Target, an HhH-GPD domain-containing protein from Halobacteria: MNSSLPFGNTSVCVNTIESLVDSEQAVSQANKGNVDQPEKRIQRFIEAIPELLDWLEDCGRSYPWRETTDPWEVYLAEILLQRTRGDAVEKIYSDVLQKFPDPDALARTSEGEIEDLVRSLGFVNHRTRTLADVGKIFTEEFNGEIPDSVEELKKPWRVGDYSARATQLFARGQPMALVDANFARVIGRILGYEMPSQPHKSDDVYALLEALTPDDPDIARSFNLAILDLGAMVCTPKNPDCQSCPVNSACDYYDSNRSGDDSSSKESPK

Starting binder, a 114-residue nanobody: DVQLQESGGGLVQAGGSLRLSCAASGSFSDFAKTGWWRQAPGKEREFVARITSGGSTRLADSVKGRFTISIDSAENTLALQMNRLKPEDTAVYYCFAVKHSMYWGQGTQVTVSS

A model of the two together, with the target as the first chain:
């Protein structure tokens, strides 16, 4: 990580995290998801956040869109990442930035040329249409500039809450919750929270993650990146590598699954 | 697609030294981060050290001043120099590498006798 960028500080202690999270609200939200002993579970999670942040620094992924605070560059990355892998996006990201340094450049580019640039990522018809609409709307309604708010960022076709919130968080330092399948899976497993079938549409899930997100630009950024990278590399949908998880000592899923051959260890919630 | 293999483990007396190596099927310069974790009997896996592609290092507090991590670009190996070994350093040591996924070696045993 470049130390000149607004990245998280790996020296963060538990007392600092406690002052930045809304633990009372997190406990209230945990009850709505039927978390066992929610006060203890939330406190153990908060105490583990410094280890999670250290893990990101030591083992987290590196991508070029994590090295910029330019909202346009982050926004483009989030659109390119829709329904595709980071390694595929990384291969074309520099070319995309060079071709589309601002919304006006995008608006002047034909749909055929946009399609050619993003073809290797798949989802080509949707991605091309989204990019064309971004160029049109930001040029016609926002003077050729990327707008300032989540709601304005969502105006182009198929730009949703995740992409808009990620832009504000990663580029502009607004401590916001991100919710997708990875966030729901990781947080749900750690807390023992019963996630709804569509977590990204649940006000309760957003309220939970907002309460858990430390209210500091750099720490919120690192916290969200750490959960993303845990979900991608450790806490995967199938066969999670709980042995290497930096927060396994705070994790309901890990407690429950390693005690599966001894019924006495399942009688007490952790 | 990435394979990692540790070597250099063994039995050593307290106060002694060992040098662990990790070989990769690809170039170590292609990974954003590489390093070592360890797992002592009956304990959780714990972080030991990592080095970034830019050469920045971090070591766990328990090994600071005693362990050194490095990459030999000519030999394409990751190394962990372990000095002033203590019985509590006894563990299986795992090499890891990160780019878009996290890759692990199979581990090498280090046993420090008192």
């Amino acid at each position: 990580m470049n130390s000149s960028l607004p990245f998280g500080n790996t020296s963060v202690c538990v007392n600092t995290i406690e002052s930045l999270v809304d633990s009372e609200q997190a406990v209230s939200q945990a009850n709505k998801g039927n978390v066992d002993q929610p006060e203890k579970r939330i406190q153990r999670f908060i105490e583990a956040i410094p280890e999670l942040l250290d893990w990101l620094e030591d083992c987290g992924r590196s991508y070029p869109w994590r090295e910029t605070t330019d909202p346009w560059e982050v926004y483009l990355a989030e659109i390119l990442l829709q329904r595709t892998r980071g390694d595929a996006v990384e291969k074309i990201y520099s070319d995309v930035l060079q071709k589309f340094p601002d919304p006006d450049a995008l608006a002047r580019t034909s749909e055929g040329e946009i399609e050619d640039l993003v073809r290797s990522l798949g989802f080509v018809n949707h991605r091309t249409r989204t990019l064309a609409d971004v160029g049109k709307i930001f040029t016609e309604e926002f003077n050729g500039e990327i707008p300032d708010s989540v709601e304005e960022l969502k105006k182009p076709w198929r730009v949703g809450d995740y992409s808009a919130r990620a832009t504000q968080l990663f580029a502009r330092g607004q401590p916001m919750a991100l919710v997708d399948a990875n966030f729901a899976r990781v947080i749900g497993r750690i807390l023992g929270y019963e996630m709804p079938s569509q977590p990204h549409k649940s006000d309760d899930v957003y309220a939970l993650l907002e309460a858990l997100t430390p209210d500091d630009p750099d720490i919120a950024r690192s916290f969200n990146l750490a959960i993303l990278d845990l979900g991608a590399m450790v806490c995967t949908p199938k066969n999670p590598d709980c042995q290497s998880c930096p927060v396994n000592s705070a994790c309901d899923y890990y407690d429950s699954n390693r005690s599966g051959d001894d019924s006495s260890s399942k009688e007490s919630p952790k | 697609d990435v394979q990692l293999q540790e070597s250099g483990g063994g039995l050593v007396q307290a106060g002694g030294s060992l040098r662990l190596s990790c070989a990769a099927s690809g170039s170590f310069s292609d990974f954003a981060k590489t390093g070592w974790w360890r797992q002592a009997p009956g304990k959780e896996r714990e972080f030991v050290a990592r080095i970034t592609s830019g050469g920045s290092t971090r070591l766990a507090d328990s090994v600071k001043g005693r362990f050194t991590i490095s990459i030999d670009s000519a030999e394409n190996t990751l190394a962990l120099q372990m000095n002033r070994l203590k019985p509590e350093d006894t563990a299986v040591y795992y090499c890891f590498a990160v780019k878009h996924s996290m890759y692990w070696g199979q581990g090498t045993q280090v046993t420090v006798s008192s």

The site centered on the target's W55 to Y63, where a helix runs into a loop, with M233, Q243 and Y254 alongside. The nanobody met it with all three CDRs and part of its framework. Numbering is sequential along each chain, not an antibody scheme. Every structure and binding effect here was computed rather than measured. Each variant was compared with the current lead, initially the starting binder.

The first swap was K99→Y in CDR3, where the lysine only brushed the target's R61. Predicted binding went down. The tyrosine found no lasting partner, and binder K33 lost its hydrogen bonds to the target's L56 and E57 backbone, so the ring may have disturbed how the loops sat.

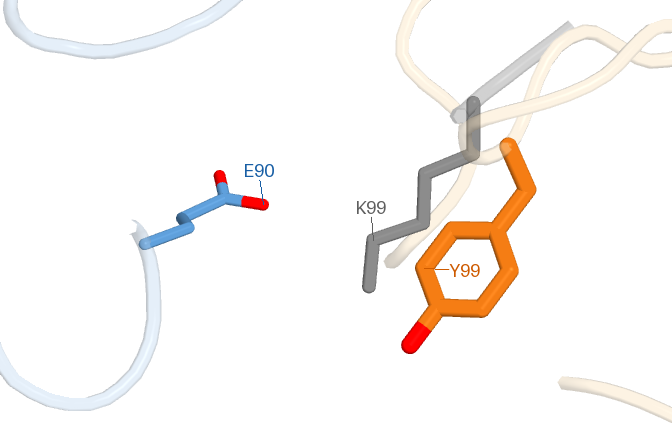
K99→Y near target E90, with the old side chain gray, the new one orange and target residues blue. Here and below, any dashes link polar atoms that lie close in one sampled model; only those that persist from model to model count as bonds in the text.

S101→E replaced a CDR3 serine that grazed the target's M233. Engagement was predicted to be enhanced, and this became the current lead. The glutamate itself still only grazed M233, but binder K99 gained a backbone hydrogen bond to target S62 and a salt bridge to E90, which binder H100 now also touched. Binder W104 left target S244. The benefit probably came from a resettled CDR3.

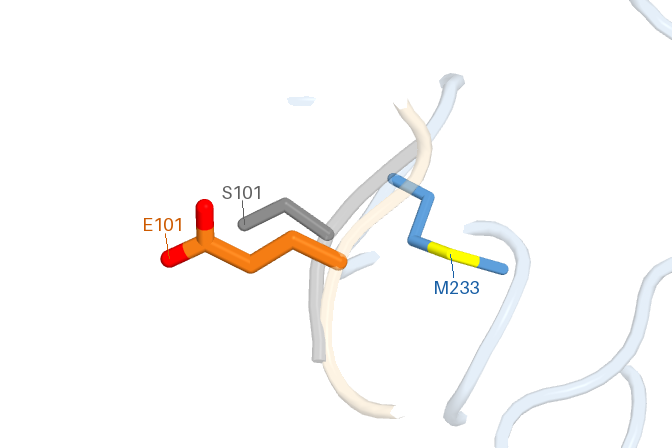
S101→E beside target M233.

K99→F took out the lysine that now held the target's S62 and E90. Modelled binding was diminished. Phenylalanine kept the backbone bond and lay against both residues, but had no charge to offer E90, which was the likely cost.

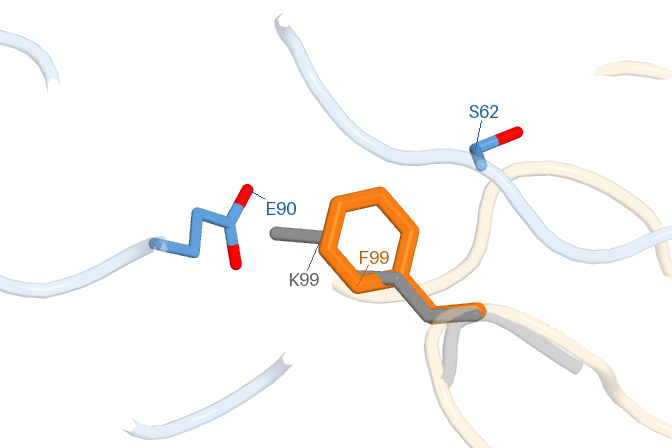
K99→F with target S62 and E90.

In CDR2, R58→P replaced an arginine that rested on the target's D58 and formed a salt bridge with it. Predicted binding worsened sharply, and the complex could not be placed with confidence. Proline removes the charge and constrains the backbone, and either could have mattered.

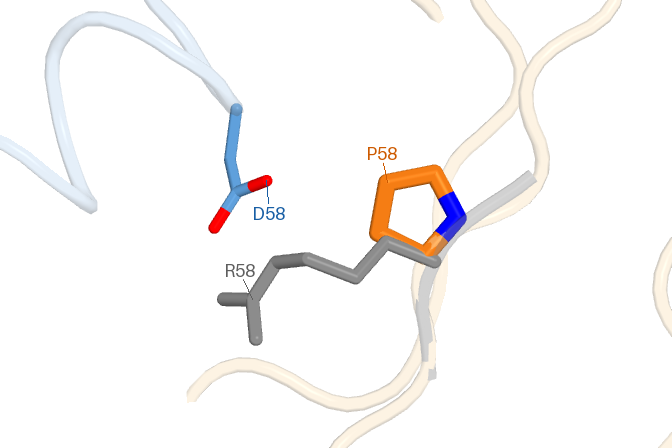
R58→P laid onto the earlier design's pose, with target D58.

R58→Y put an aromatic ring in place of the same salt-bridging arginine. This variant was predicted to engage the target far less strongly than the current lead. Tyrosine still touched target D58, but without the ion pair, suggesting that contact alone was not enough.

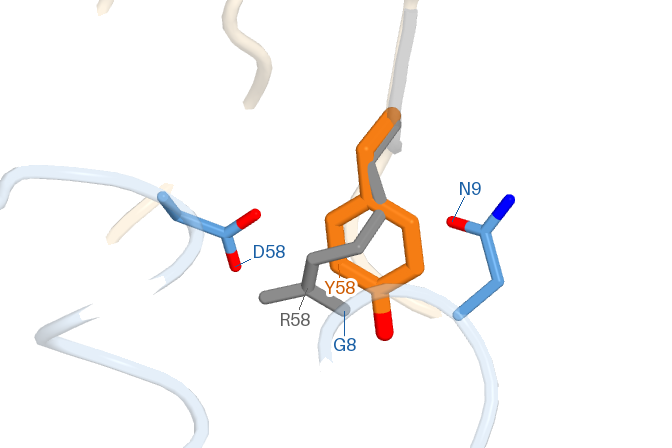
R58→Y with target D58, G8 and N9.

V98→Y changed a CDR3 valine nestled against the target's C59, R61 and M233. Computed binding fell steeply, leaving no reliable pose. A space that suited a small branched side chain probably could not take a tyrosine.

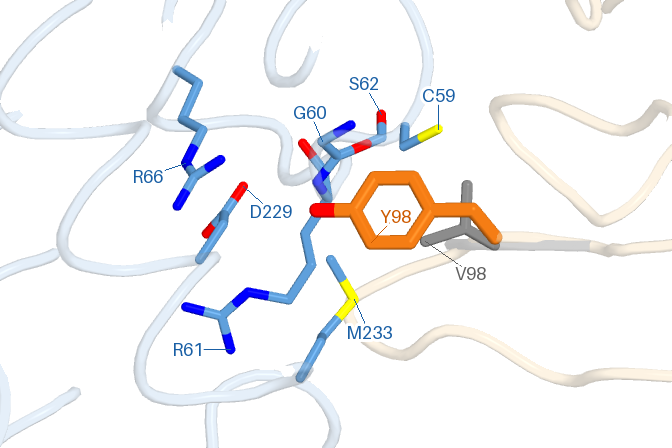
V98→Y laid onto the earlier design's pose, with target residues including C59, R61 and M233.

In CDR1, K33→R swapped a lysine that hydrogen-bonded to the target's backbone at L56, E57 and G60 and leaned on D58 and C59. Engagement was expected to be preserved, and the current lead stayed. Arginine dropped the L56 bond, kept the others and added contact with E57. Either cation seemed to suit the carbonyls exposed at this helix end.

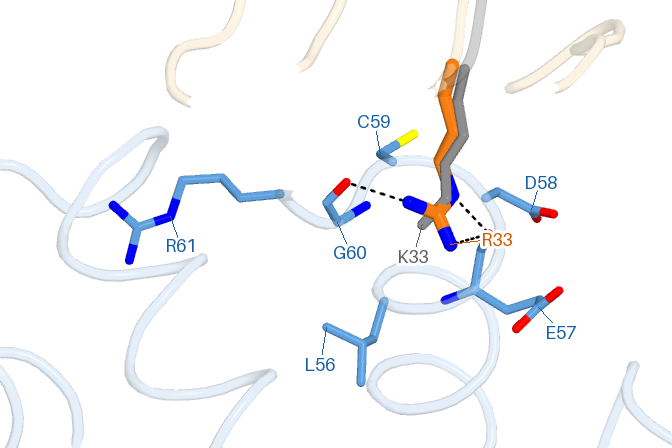
K33→R with target L56 through R61.

F96→G removed the ring at the base of CDR3 that covered the target's C59. Predicted binding was greatly diminished, with no dependable pose. Glycine likely left a hole in the hydrophobic cover and may also have loosened the loop.

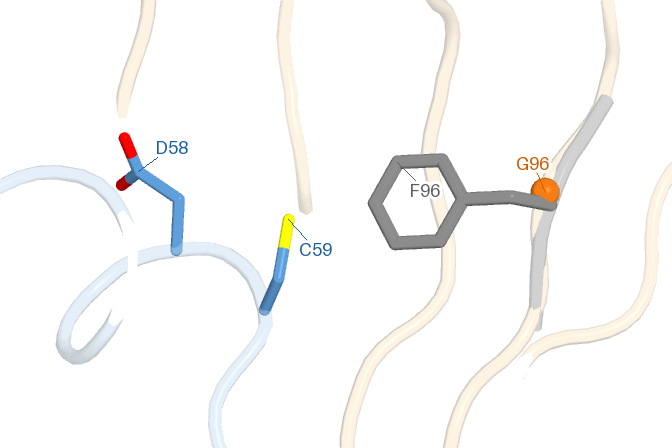
F96→G with target D58 and C59.

M102→R replaced a CDR3 methionine lying against the target's C59 and M233. Modelled binding improved, and the swap was carried forward. Arginine stayed against M233, hydrogen-bonded to its backbone and to target S244, and formed a salt bridge with D241. Binder E44 and F47 also gained contact with target Q243 and C59, respectively. A long stem with a charged tip apparently suited a spot where nonpolar surface borders polar groups.

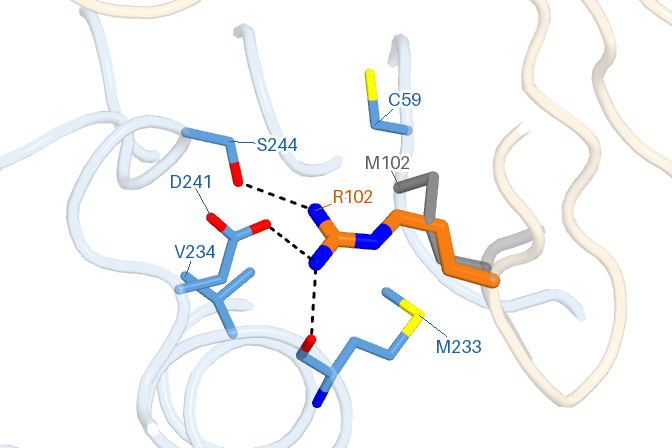
M102→R with target C59, M233, V234, D241 and S244.

E101→D shortened the binder's glutamate, which by now formed a salt bridge with the target's R85. The variant was predicted to bind less strongly than the current lead. Aspartate kept that bridge, so the contacts did not explain the drop, though shorter reach may have made the geometry less favorable.

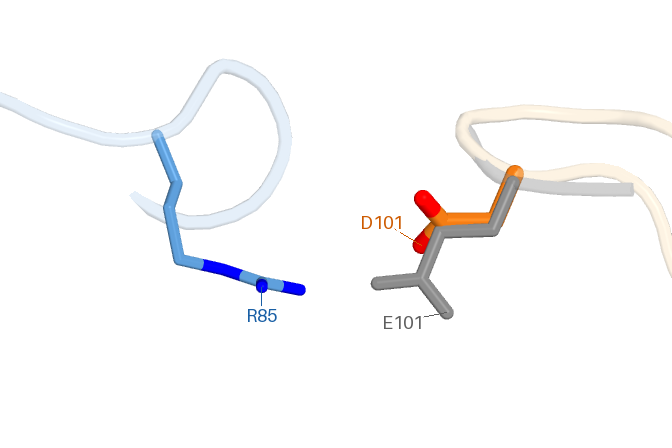
E101→D with target R85.

E101→Q kept the length of the side chain paired with target R85 but removed its charge. Predicted binding went down. Glutamine lost the bridge and only skimmed the target's R61 and M233. Taken with the aspartate result, this suggested that both charge and length counted.

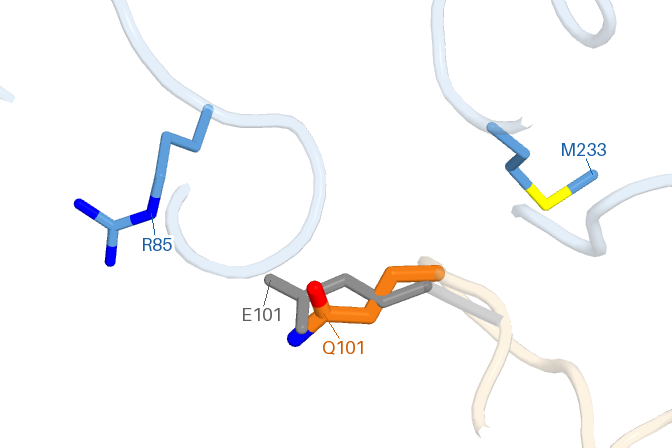
E101→Q with target R85 and M233.

F28→L altered a CDR1 residue with no consistent contact with the target. Engagement was computed to be essentially preserved, and the swap was not kept. Leucine made no steady contact either, as would fit a position outside the interface.

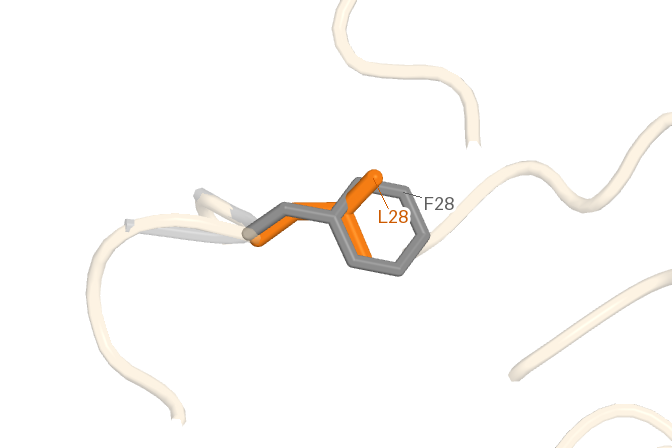
F28→L, with no target residue close enough to draw.

R102→Y replaced the arginine that linked the target's M233, D241 and S244. Modelled binding was much diminished. Tyrosine sat against C59 and M233, as methionine had, but made none of arginine's polar bonds. The binder's framework also let go, with W37 losing target S244, and E44 and R45 losing Q243. The arginine had probably helped hold that whole edge in place.

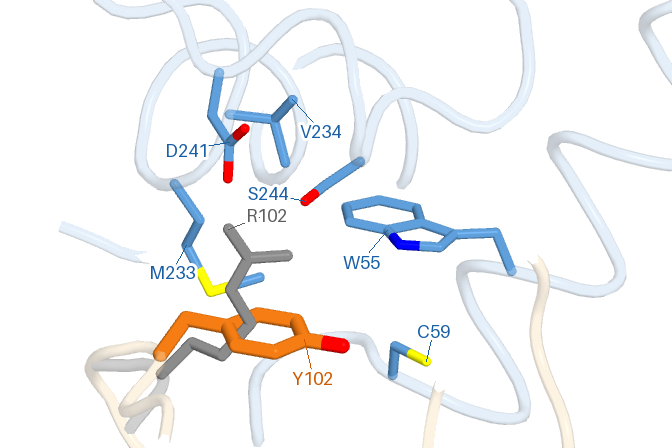
R102→Y with target residues including C59, M233, D241 and S244.

R50→K changed another CDR2 arginine that pressed against the target's D58 and formed a salt bridge with it. Predicted binding worsened severely, and no trustworthy pose emerged. Since the charge was retained, the site likely depended on arginine's longer reach or its flat guanidinium group, which can donate several hydrogen bonds.

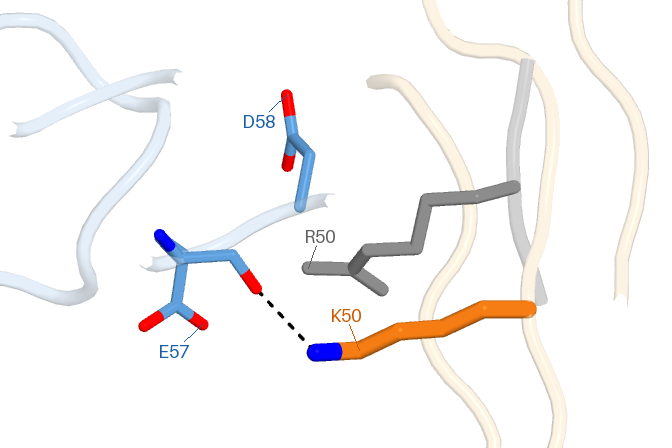
R50→K with target E57 and D58.

R58→L put an aliphatic side chain in place of the binder's other arginine paired with target D58. This variant was predicted to engage the target far less strongly, again without a settled pose. Proline, tyrosine and leucine differ widely in shape, so the missing positive charge was the simplest shared explanation.

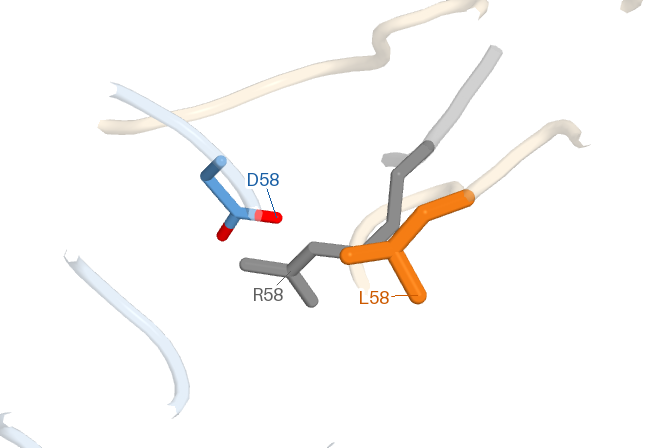
R58→L with target D58.

S53→D changed a CDR2 serine that had no regular partner on the target. Predicted binding went up, making this the current lead. The aspartate had no regular partner either, although binder H100 gained a hydrogen bond to the backbone of target S62. The effect was presumably indirect, and the contacts did not show how it arose.

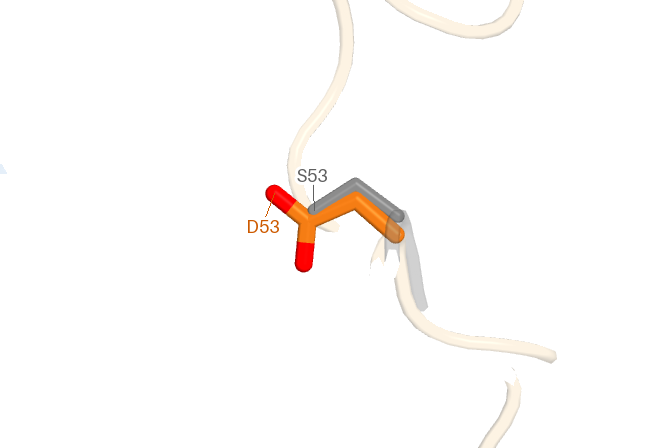
S53→D, with no target residue close enough to draw.

R58→Y was then tried on this lead, where the arginine still bridged to target D58. Engagement was predicted to be heavily impaired. Tyrosine again touched D58 without a salt bridge, and this time the pose shifted. Binder K33 lost its bonds to the target's L56 and E57 backbone, and binder E44 lost contact with target Q243. The ion pair seemed to help orient the whole nanobody.

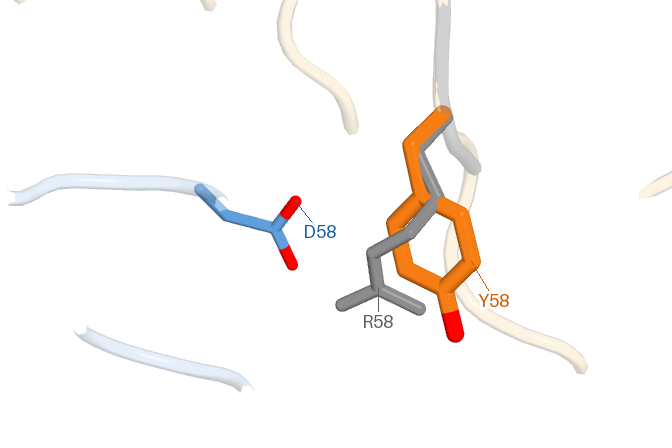
R58→Y with target D58.

The best design overall carried S53→D, S101→E and M102→R. It was predicted to bind far better than the starting nanobody, with a confidently modelled interface.

Final sequence: DVQLQESGGGLVQAGGSLRLSCAASGSFSDFAKTGWWRQAPGKEREFVARITDGGSTRLADSVKGRFTISIDSAENTLALQMNRLKPEDTAVYYCFAVKHERYWGQGTQVTVSS

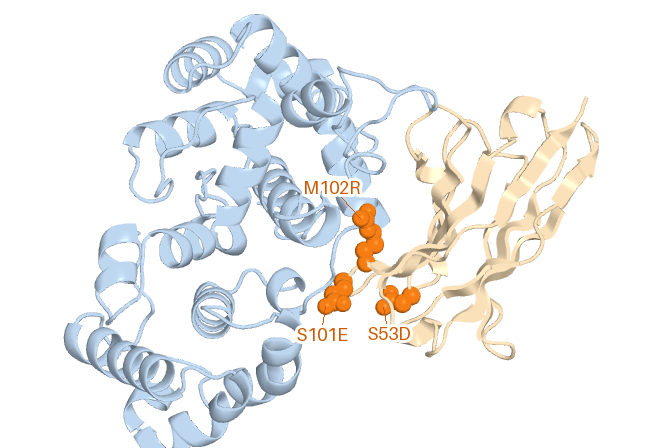
The final complex, with the target pale blue, the binder pale orange and the side chains that differ from the start as orange spheres.

For this target, the predictions favored arginines at binder positions 50 and 58, both gripping the target's D58. Next to them, they favored a ring at F96 over target C59, a compact V98 against target M233, and lysine or arginine at binder 33 for the backbone at the helix end. Along the rest of CDR3 they favored matched charges: K99 for target E90, E101 for target R85, and R102 for target D241 and its polar neighbors. Aspartate at binder 53 helped without steady contact of its own. Binder H100 and framework residues W37, Q39, E44, R45 and F47 also made contacts, but were never varied.

The swaps to avoid, by these predictions, were those that removed the charge at binder 58, put lysine at 50, stripped the ring from 96, placed an aromatic at 98, 99 or 102, or shortened or neutralized the glutamate at 101.